Redesigning a minibinder against bacterial DNA polymerase V

The target was bacterial DNA polymerase V, possibly just one domain of it.

Target sequence: MPRRYEIDAAWRAAITREQDGRQTVTTAAFVRELHKFNWHWTPRQANQWIETYVTVFRDVSPSEGENRTFQLFNPNGGR

Starting binder sequence: SDDVERLVELLRSGNYSDFFWTVYDLLRERAGRDRRAFRRELSRMRREVERRLGGDEELREDARDLFDFVADFYDPVVRREES

Predicted structure:
Amino acid sequence: MPRRYEIDAAWRAAITREQDGRQTVTTAAFVRELHKFNWHWTPRQANQWIETYVTVFRDVSPSEGENRTFQLFNPNGGR
Amino acid sequence: SDDVERLVELLRSGNYSDFFWTVYDLLRERAGRDRRAFRRELSRMRREVERRLGGDEELREDARDLFDFVADFYDPVVRREES
Repeated sequence: MPRRYEIDAAWRAAITREQDGRQTVTTAAFVRELHKFNWHWTPRQANQWIETYVTVFRDVSPSEGENRTFQLFNPNGGR
Repeated sequence: SDDVERLVELLRSGNYSDFFWTVYDLLRERAGRDRRAFRRELSRMRREVERRLGGDEELREDARDLFDFVADFYDPVVRREES
């Protein structure tokens, strides 16, 4: 059965380390990882969760759209 | 009522994602930022869904967990008047 800790696990699995050491998550990657836990959220719903609960990442998207890019403010101190 | 029947069907079919967001959307529609309305609607949905599930202890536990999850997720909507 889907549980809330699976959503946190999906978030962590969606983190990508970029070439310059930045850690980022895109909405699309988070939705794909959620699907593996049988959580079928739309991008809009996923973004709503991110905006509510993810406090150490910031939206750094270059343009408008539902597929946001979020970057860790403290790349070495994720909690 | 129609909302409770839908929630029970979502639980029985294992569609917990739609259950979560259906409860959230009902709370936004009927309570908005009103804490008393939020508590009233949440309590009503909990009670009526569990009643319909009857003796199905596993689904009742799942329903409680999902309602708790939605309530925790919704809490900032009714607590934050500033940000």

Every structure and outcome here was computed rather than measured, so real binding may differ.

The first trial made the replacement Leu66Lys in the binder's fourth helix, and predicted affinity fell. Leu66 had rested against the target's Trp39, whereas the lysine variant could not be placed reliably on the target. A flexible, charged side chain was probably a poor substitute for leucine beside that aromatic ring.

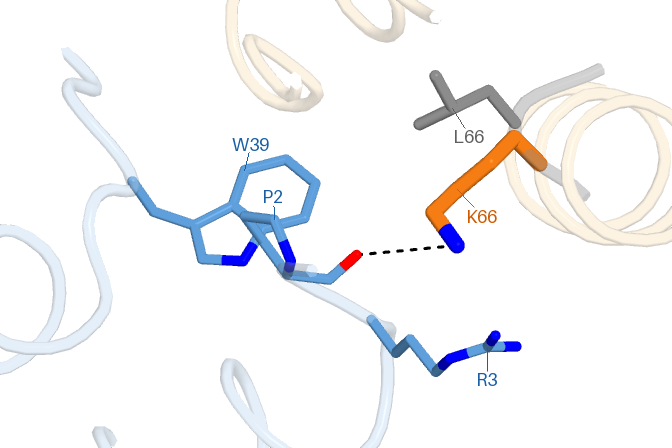
Leu66Lys near the target's Pro2, Arg3 and Trp39, with the old side chain gray, the new one orange and target residues blue. Throughout, dashed lines are the polar contacts of just the one model drawn; a bond that most other predictions lack is treated as absent in the text.

With Asp72Glu, farther along the same helix, the modelled interface deteriorated. The aspartate had formed a salt bridge with the target's Arg4, and its backbone had hydrogen bonded to the target's Tyr53. Glutamate kept the negative charge, yet the binder's position became uncertain, suggesting that the acid's reach mattered too.

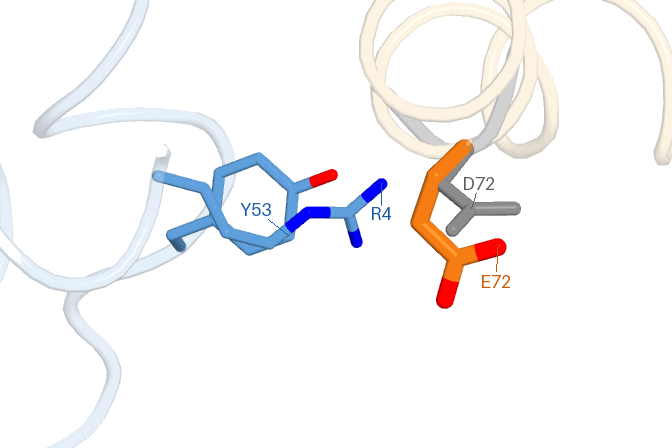
Asp72Glu, overlaid on the earlier pose, with the target's Arg4 and Tyr53.

Trial 3, Trp21Ala in the binder's second helix, lowered predicted affinity. The tryptophan had lain across Trp41, Gln45 and Gln48 of the target, spanning a loop and a helix. Alanine's methyl group could cover little of that surface, which may explain why no dependable complex emerged.

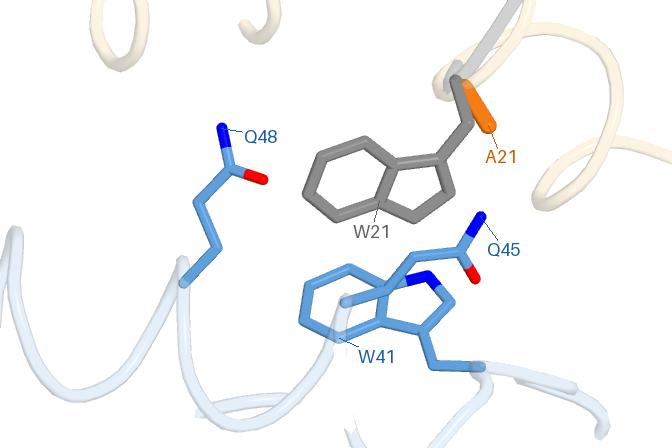
Trp21Ala, overlaid on the earlier pose, with the target's Trp41, Gln45 and Gln48.

Tyr24Val/Phe73Leu changed both of those helices, and predicted affinity was lower. Binder Tyr24 had hydrogen bonded to the target's Gln48, while Phe73 had nestled among Gln48, Trp49, Thr52 and Tyr53. The replacements removed a hydroxyl group and both rings, and either could have caused the resulting uncertainty in docking.

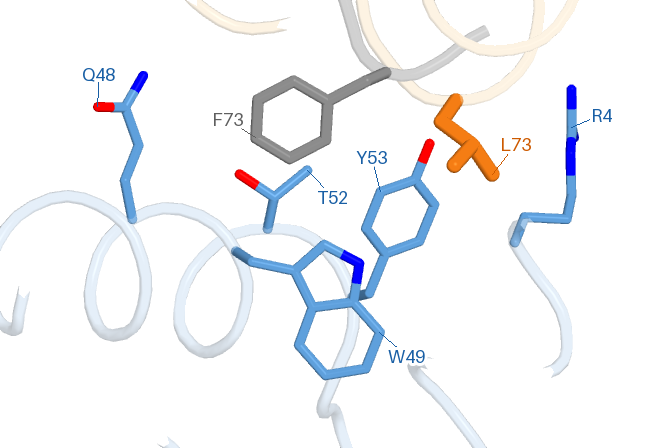
Phe73Leu, overlaid on the earlier pose, with the target's Arg4, Gln48, Trp49, Thr52 and Tyr53.

Trial 5 introduced Asp72Trp, and the modelled interface deteriorated. Tryptophan was bulky and had no charge to pair with the target's Arg4, and the binder found no clear resting place. Together with the glutamate result, this pointed to a preference for a short acid here.

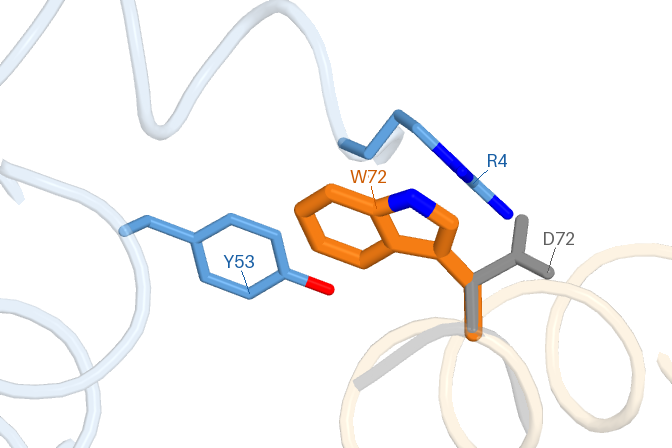
Asp72Trp, overlaid on the earlier pose, with the target's Arg4 and Tyr53.

Under Leu66Ala/Phe73Leu, predicted affinity dropped. Both side chains shrank, offering less nonpolar surface to the target's Trp39 and to the patch around its Tyr53. The predicted arrangement was unreliable, and the loss could not be assigned to either replacement.

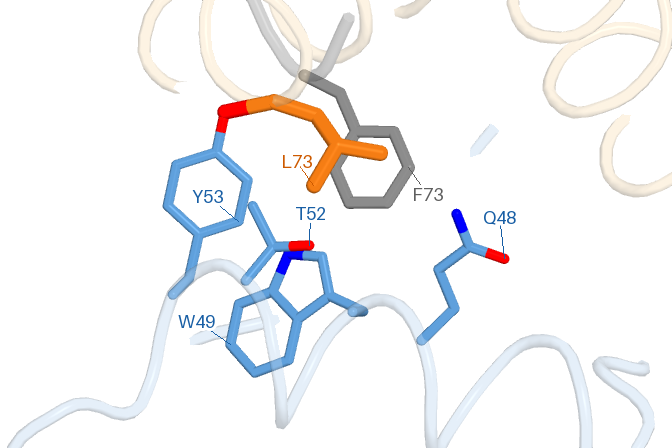
Phe73Leu with the target's Gln48, Trp49, Thr52 and Tyr53.

Trial 7, Phe69Glu/Phe73Met, gave a lower predicted affinity. Binder Phe69, one helical turn before Phe73, had touched the target's Arg4, Ile7 and Trp39. Glutamate brought charge to that largely nonpolar patch, and methionine swapped a rigid ring for a flexible chain. Either might have left the complex poorly defined, and the starting design remained the running best.

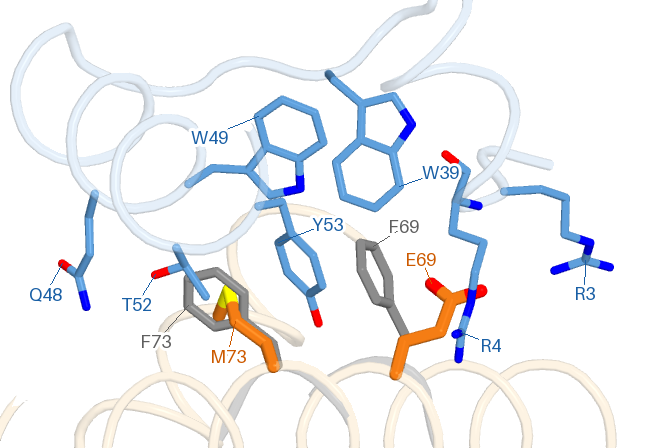
Phe69Glu/Phe73Met, overlaid on the earlier pose, with the target's Arg3, Arg4, Trp39, Gln48, Trp49, Thr52 and Tyr53.

Next came Pro76Ala, late in the binder's fourth helix, and predicted affinity rose sharply. The proline had only grazed the target's Thr52, but alanine settled against Tyr53. Binder Val77 now reached Thr52, and Asp62 and Leu66 met the target's Pro2, although Asp62 lost its salt bridge to Arg3 and Asp72 its backbone hydrogen bond to Tyr53. Proline cannot donate the backbone hydrogen bond that a helix uses, so alanine plausibly let this stretch sit more comfortably against the target. The variant became the running best.

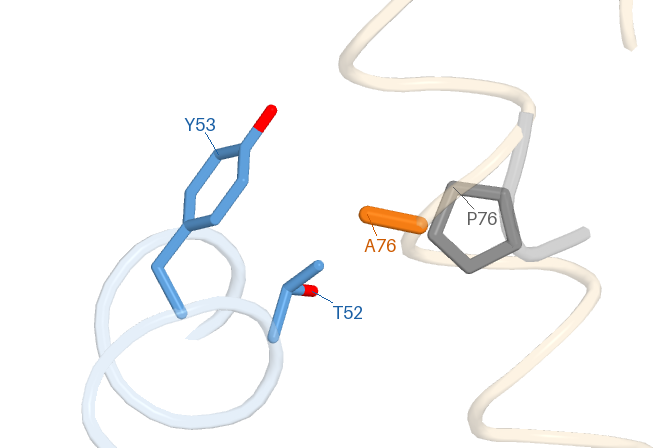
Pro76Ala with the target's Thr52 and Tyr53.

Trial 9 added Trp21Phe to that design, and predicted affinity fell steeply. Phenylalanine still touched the target's Trp41 and Gln45 but no longer reached Gln48. The binder's neighbouring Phe20 gained contact with Trp41, which apparently did not make up for the smaller ring.

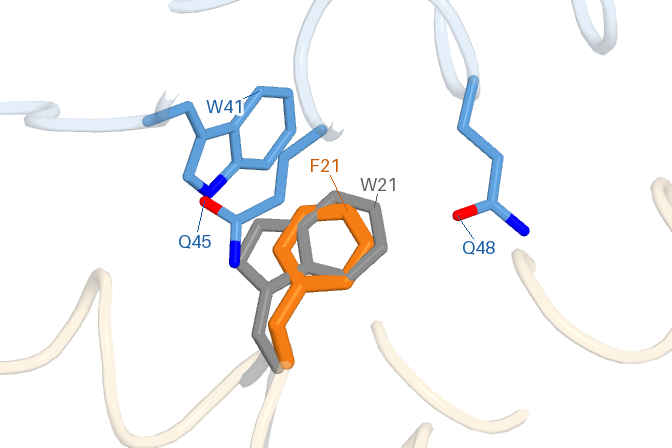
Trp21Phe with the target's Trp41, Gln45 and Gln48.

With Tyr24Leu/Leu66Phe, the modelled interface deteriorated. Binder Tyr24 had by now only brushed the target's Gln48, and leucine made no lasting contact. At position 66, phenylalanine lay against the target's Arg3 and Trp39 instead of Pro2. Binder Tyr16 gained packing and a hydrogen bond with Arg3, while Asp62 left Pro2. These mixed changes did not clearly explain the decline.

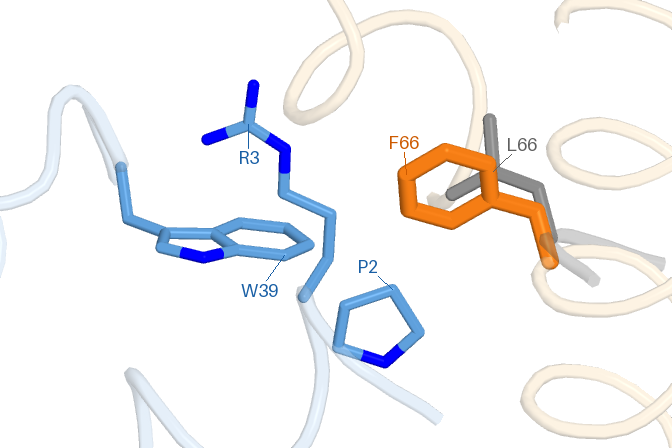
Leu66Phe with the target's Pro2, Arg3 and Trp39.

Trial 11 was Tyr16Leu/Arg80Phe, and predicted affinity was much lower. In the binder's second helix, Tyr16 had leaned on the target's Met1 and Trp39. Near the end of the fourth, Arg80 had hydrogen bonded to the backbone of the target's Glu51, which a phenylalanine side chain cannot do. The docking became doubtful, through either change or both.

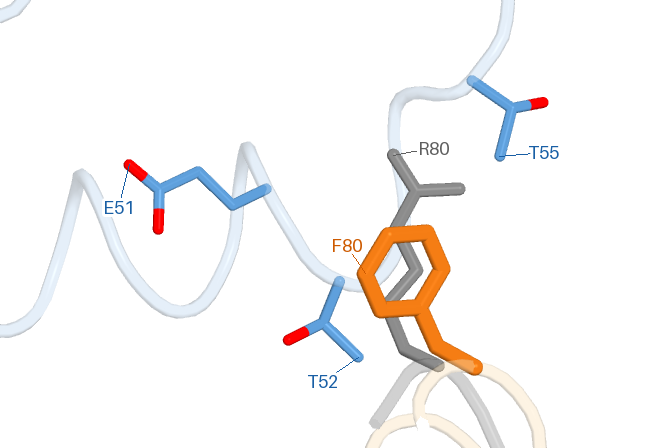
Arg80Phe, overlaid on the earlier pose, with the target's Glu51, Thr52 and Thr55.

Phe69Gln/Phe73Met made the modelled interface deteriorate badly. Glutamine was neutral, unlike the glutamate tried earlier, yet the binder again lacked a trustworthy placement. Added charge was therefore unlikely to be the whole problem. Both variants had lost the rings facing the target's Ile7, Trp39 and Tyr53, though neither separated the two positions.

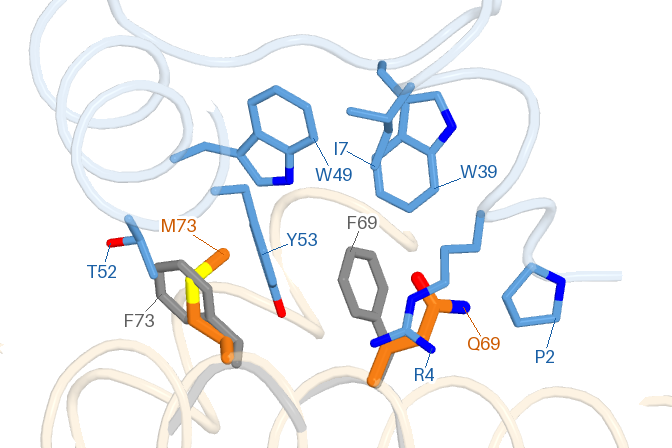
Phe69Gln/Phe73Met, overlaid on the earlier pose, with the target's Pro2, Arg4, Ile7, Trp39, Trp49, Thr52 and Tyr53.

In trial 13, Val77Arg in the binder's fourth helix raised predicted affinity greatly. Valine had simply rested on the target's Thr52. Arginine formed a salt bridge with Glu51, hydrogen bonded to Thr52 and the backbone of Gln48, and lay along Gln48 as well. Its long chain and charged tip seemed well suited to this polar, acidic face of the target helix. It joined Ala76 in the running best.

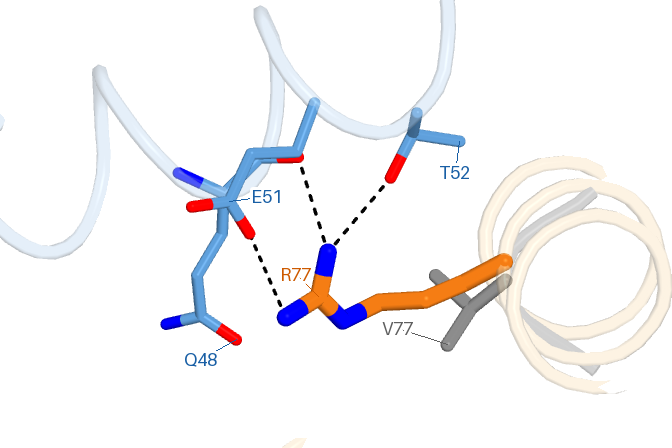
Val77Arg with the target's Gln48, Glu51 and Thr52.

Trp21Phe was then tried on this design, and predicted affinity fell. This time phenylalanine kept contact with the target's Trp41, Gln45 and Gln48. Elsewhere, binder Phe20 met Trp41, Asp72 hydrogen bonded to Tyr53, and Arg77 pressed against Thr52. The contacts alone did not account for the drop, though a smaller ring may have covered the same partners less fully.

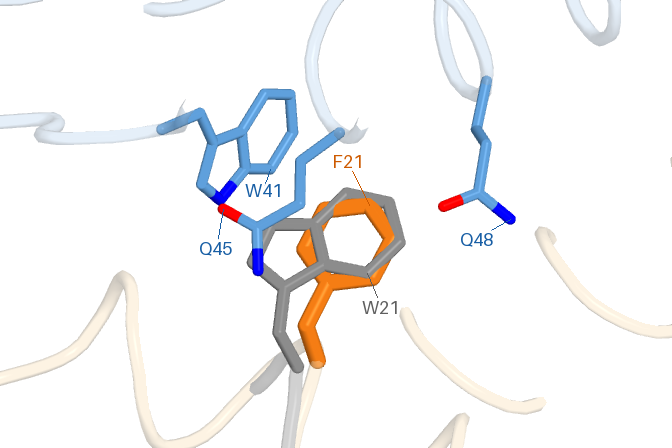
Trp21Phe with the target's Trp41, Gln45 and Gln48.

Trial 15, Asp72Gly/Phe73Ser, brought a large fall in predicted affinity. It removed the acid paired with the target's Arg4 and the ring lying against Gln48, Thr52 and Tyr53. Glycine also tends to loosen helices, so lost contacts and a less stable backbone could both have contributed to the ill-defined complex.

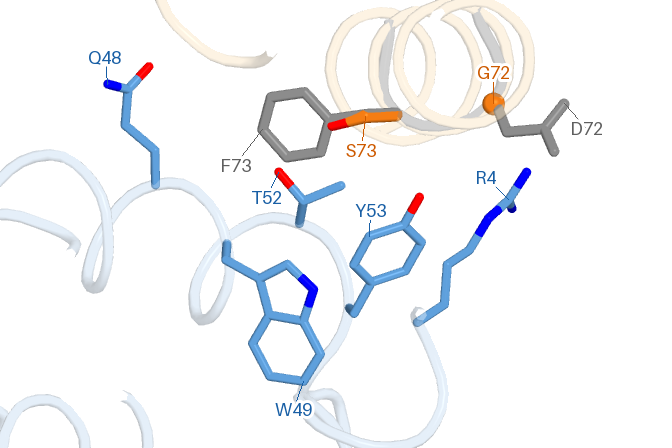
Asp72Gly/Phe73Ser, overlaid on the earlier pose, with the target's Arg4, Gln48, Trp49, Thr52 and Tyr53.

For Asp72Tyr/Phe73Ile, predicted affinity was far lower. These side chains were bulkier than glycine and serine, but tyrosine could not form the salt bridge to the target's Arg4, and isoleucine offered no flat face to Tyr53. No convincing docking emerged, suggesting that bulk alone was not enough at this pair of positions.

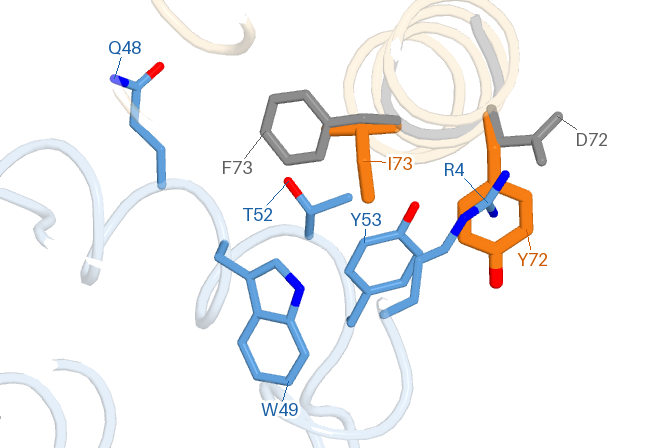
Asp72Tyr/Phe73Ile, overlaid on the earlier pose, with the target's Arg4, Gln48, Trp49, Thr52 and Tyr53.

Trial 17 combined Phe20Leu/Asp65Glu, and the modelled interface improved. In the binder's second helix, Phe20 had held no consistent contact in the running best, whereas leucine sat against the target's Trp41. In the fourth, Asp65 had only skimmed the target's Arg4, while the longer glutamate reached Met1 and formed a salt bridge with Arg3. Binder Leu66 also met Met1, Phe69 met Trp41, and the backbone of Asp68 hydrogen bonded to Arg4. Better nonpolar fit and the new charge pair could each have helped, and both replacements entered the running best.

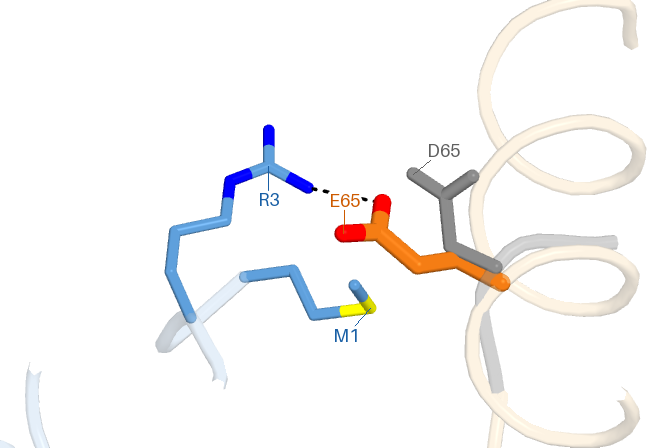
Asp65Glu with the target's Met1 and Arg3.

With Trp21Phe made beside the new Leu20, predicted affinity dropped sharply. The ring kept the target's Trp41 and Gln45 but lost Gln48. Backbone hydrogen bonds between binder Phe73 and target Tyr53, and between binder Arg77 and target Gln48, also disappeared. Binder Leu66 shifted from the target's Met1 to Pro2, and Glu61 touched Met1. Tryptophan had now outperformed phenylalanine in three backgrounds, perhaps because its broader surface seated the binder better.

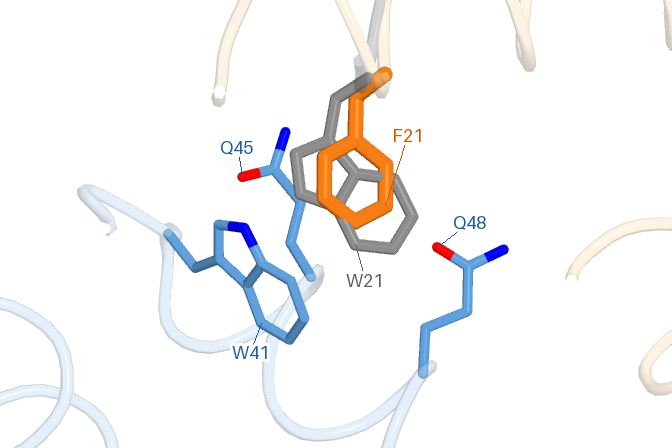
Trp21Phe with the target's Trp41, Gln45 and Gln48.

Trial 19 made Phe73Ile alone, and the modelled interface deteriorated severely. Phenylalanine had fitted against the target's Gln48, Thr52 and Tyr53, with its backbone hydrogen bonded to Tyr53. With isoleucine, the binder's placement was no longer credible. Changing this position was thus enough to upset the prediction, and hydrophobicity without the ring's shape appeared insufficient.

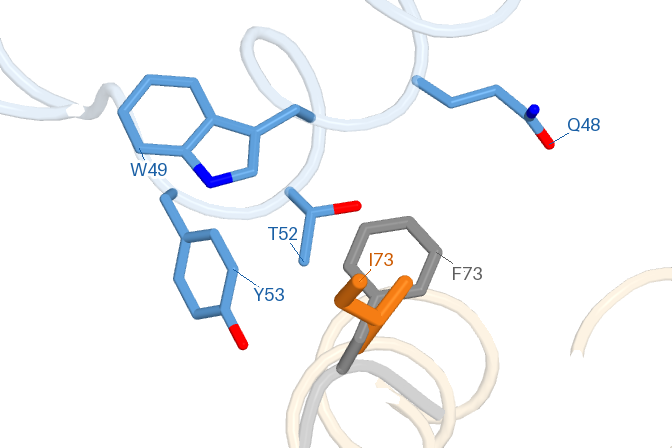
Phe73Ile, overlaid on the earlier pose, with the target's Gln48, Trp49, Thr52 and Tyr53.

The best design overall came from trial 17 and carried Phe20Leu/Asp65Glu/Pro76Ala/Val77Arg. Its interface was modelled with confidence, and its predicted affinity was far higher than that of the starting design.

Final binder sequence: SDDVERLVELLRSGNYSDFLWTVYDLLRERAGRDRRAFRRELSRMRREVERRLGGDEELREDARELFDFVADFYDARVRREES

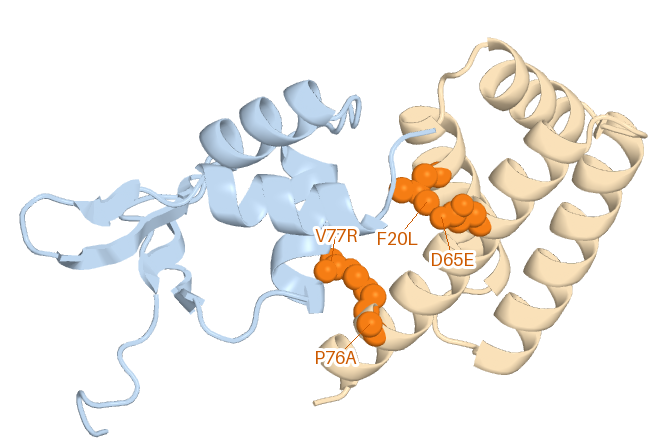
The whole final complex, with the target pale blue, the binder pale orange and side chains that differ from the start as orange spheres.

Against this target, the predictions favored an aromatic centre flanked by complementary charges. Binder Trp21 supplied a broad ring for the target's Trp41, Gln45 and Gln48, and Phe73 a flat one for Gln48, Thr52 and Tyr53. Binder Phe69 covered the target's Arg4, Ile7, Trp39 and Trp41, though it was only replaced together with Phe73. On one flank, the predictions preferred a short acid at binder position 72 for the target's Arg4. On the other, they preferred helix-friendly alanine at 76 and arginine at 77 for Gln48, Glu51 and Thr52. Leucine at 20 and glutamate at 65, facing the target's Trp41 and Arg3, were favored as a pair. Binder Tyr16, Ser17 and Leu66 rounded out the interface along the target's loops, and Arg80 held the backbone of its Glu51.

The changes to avoid, by these predictions, were shrinking Trp21, removing the ring at 73, lengthening or neutralizing Asp72, putting lysine at 66 and leaving proline in the helix at 76.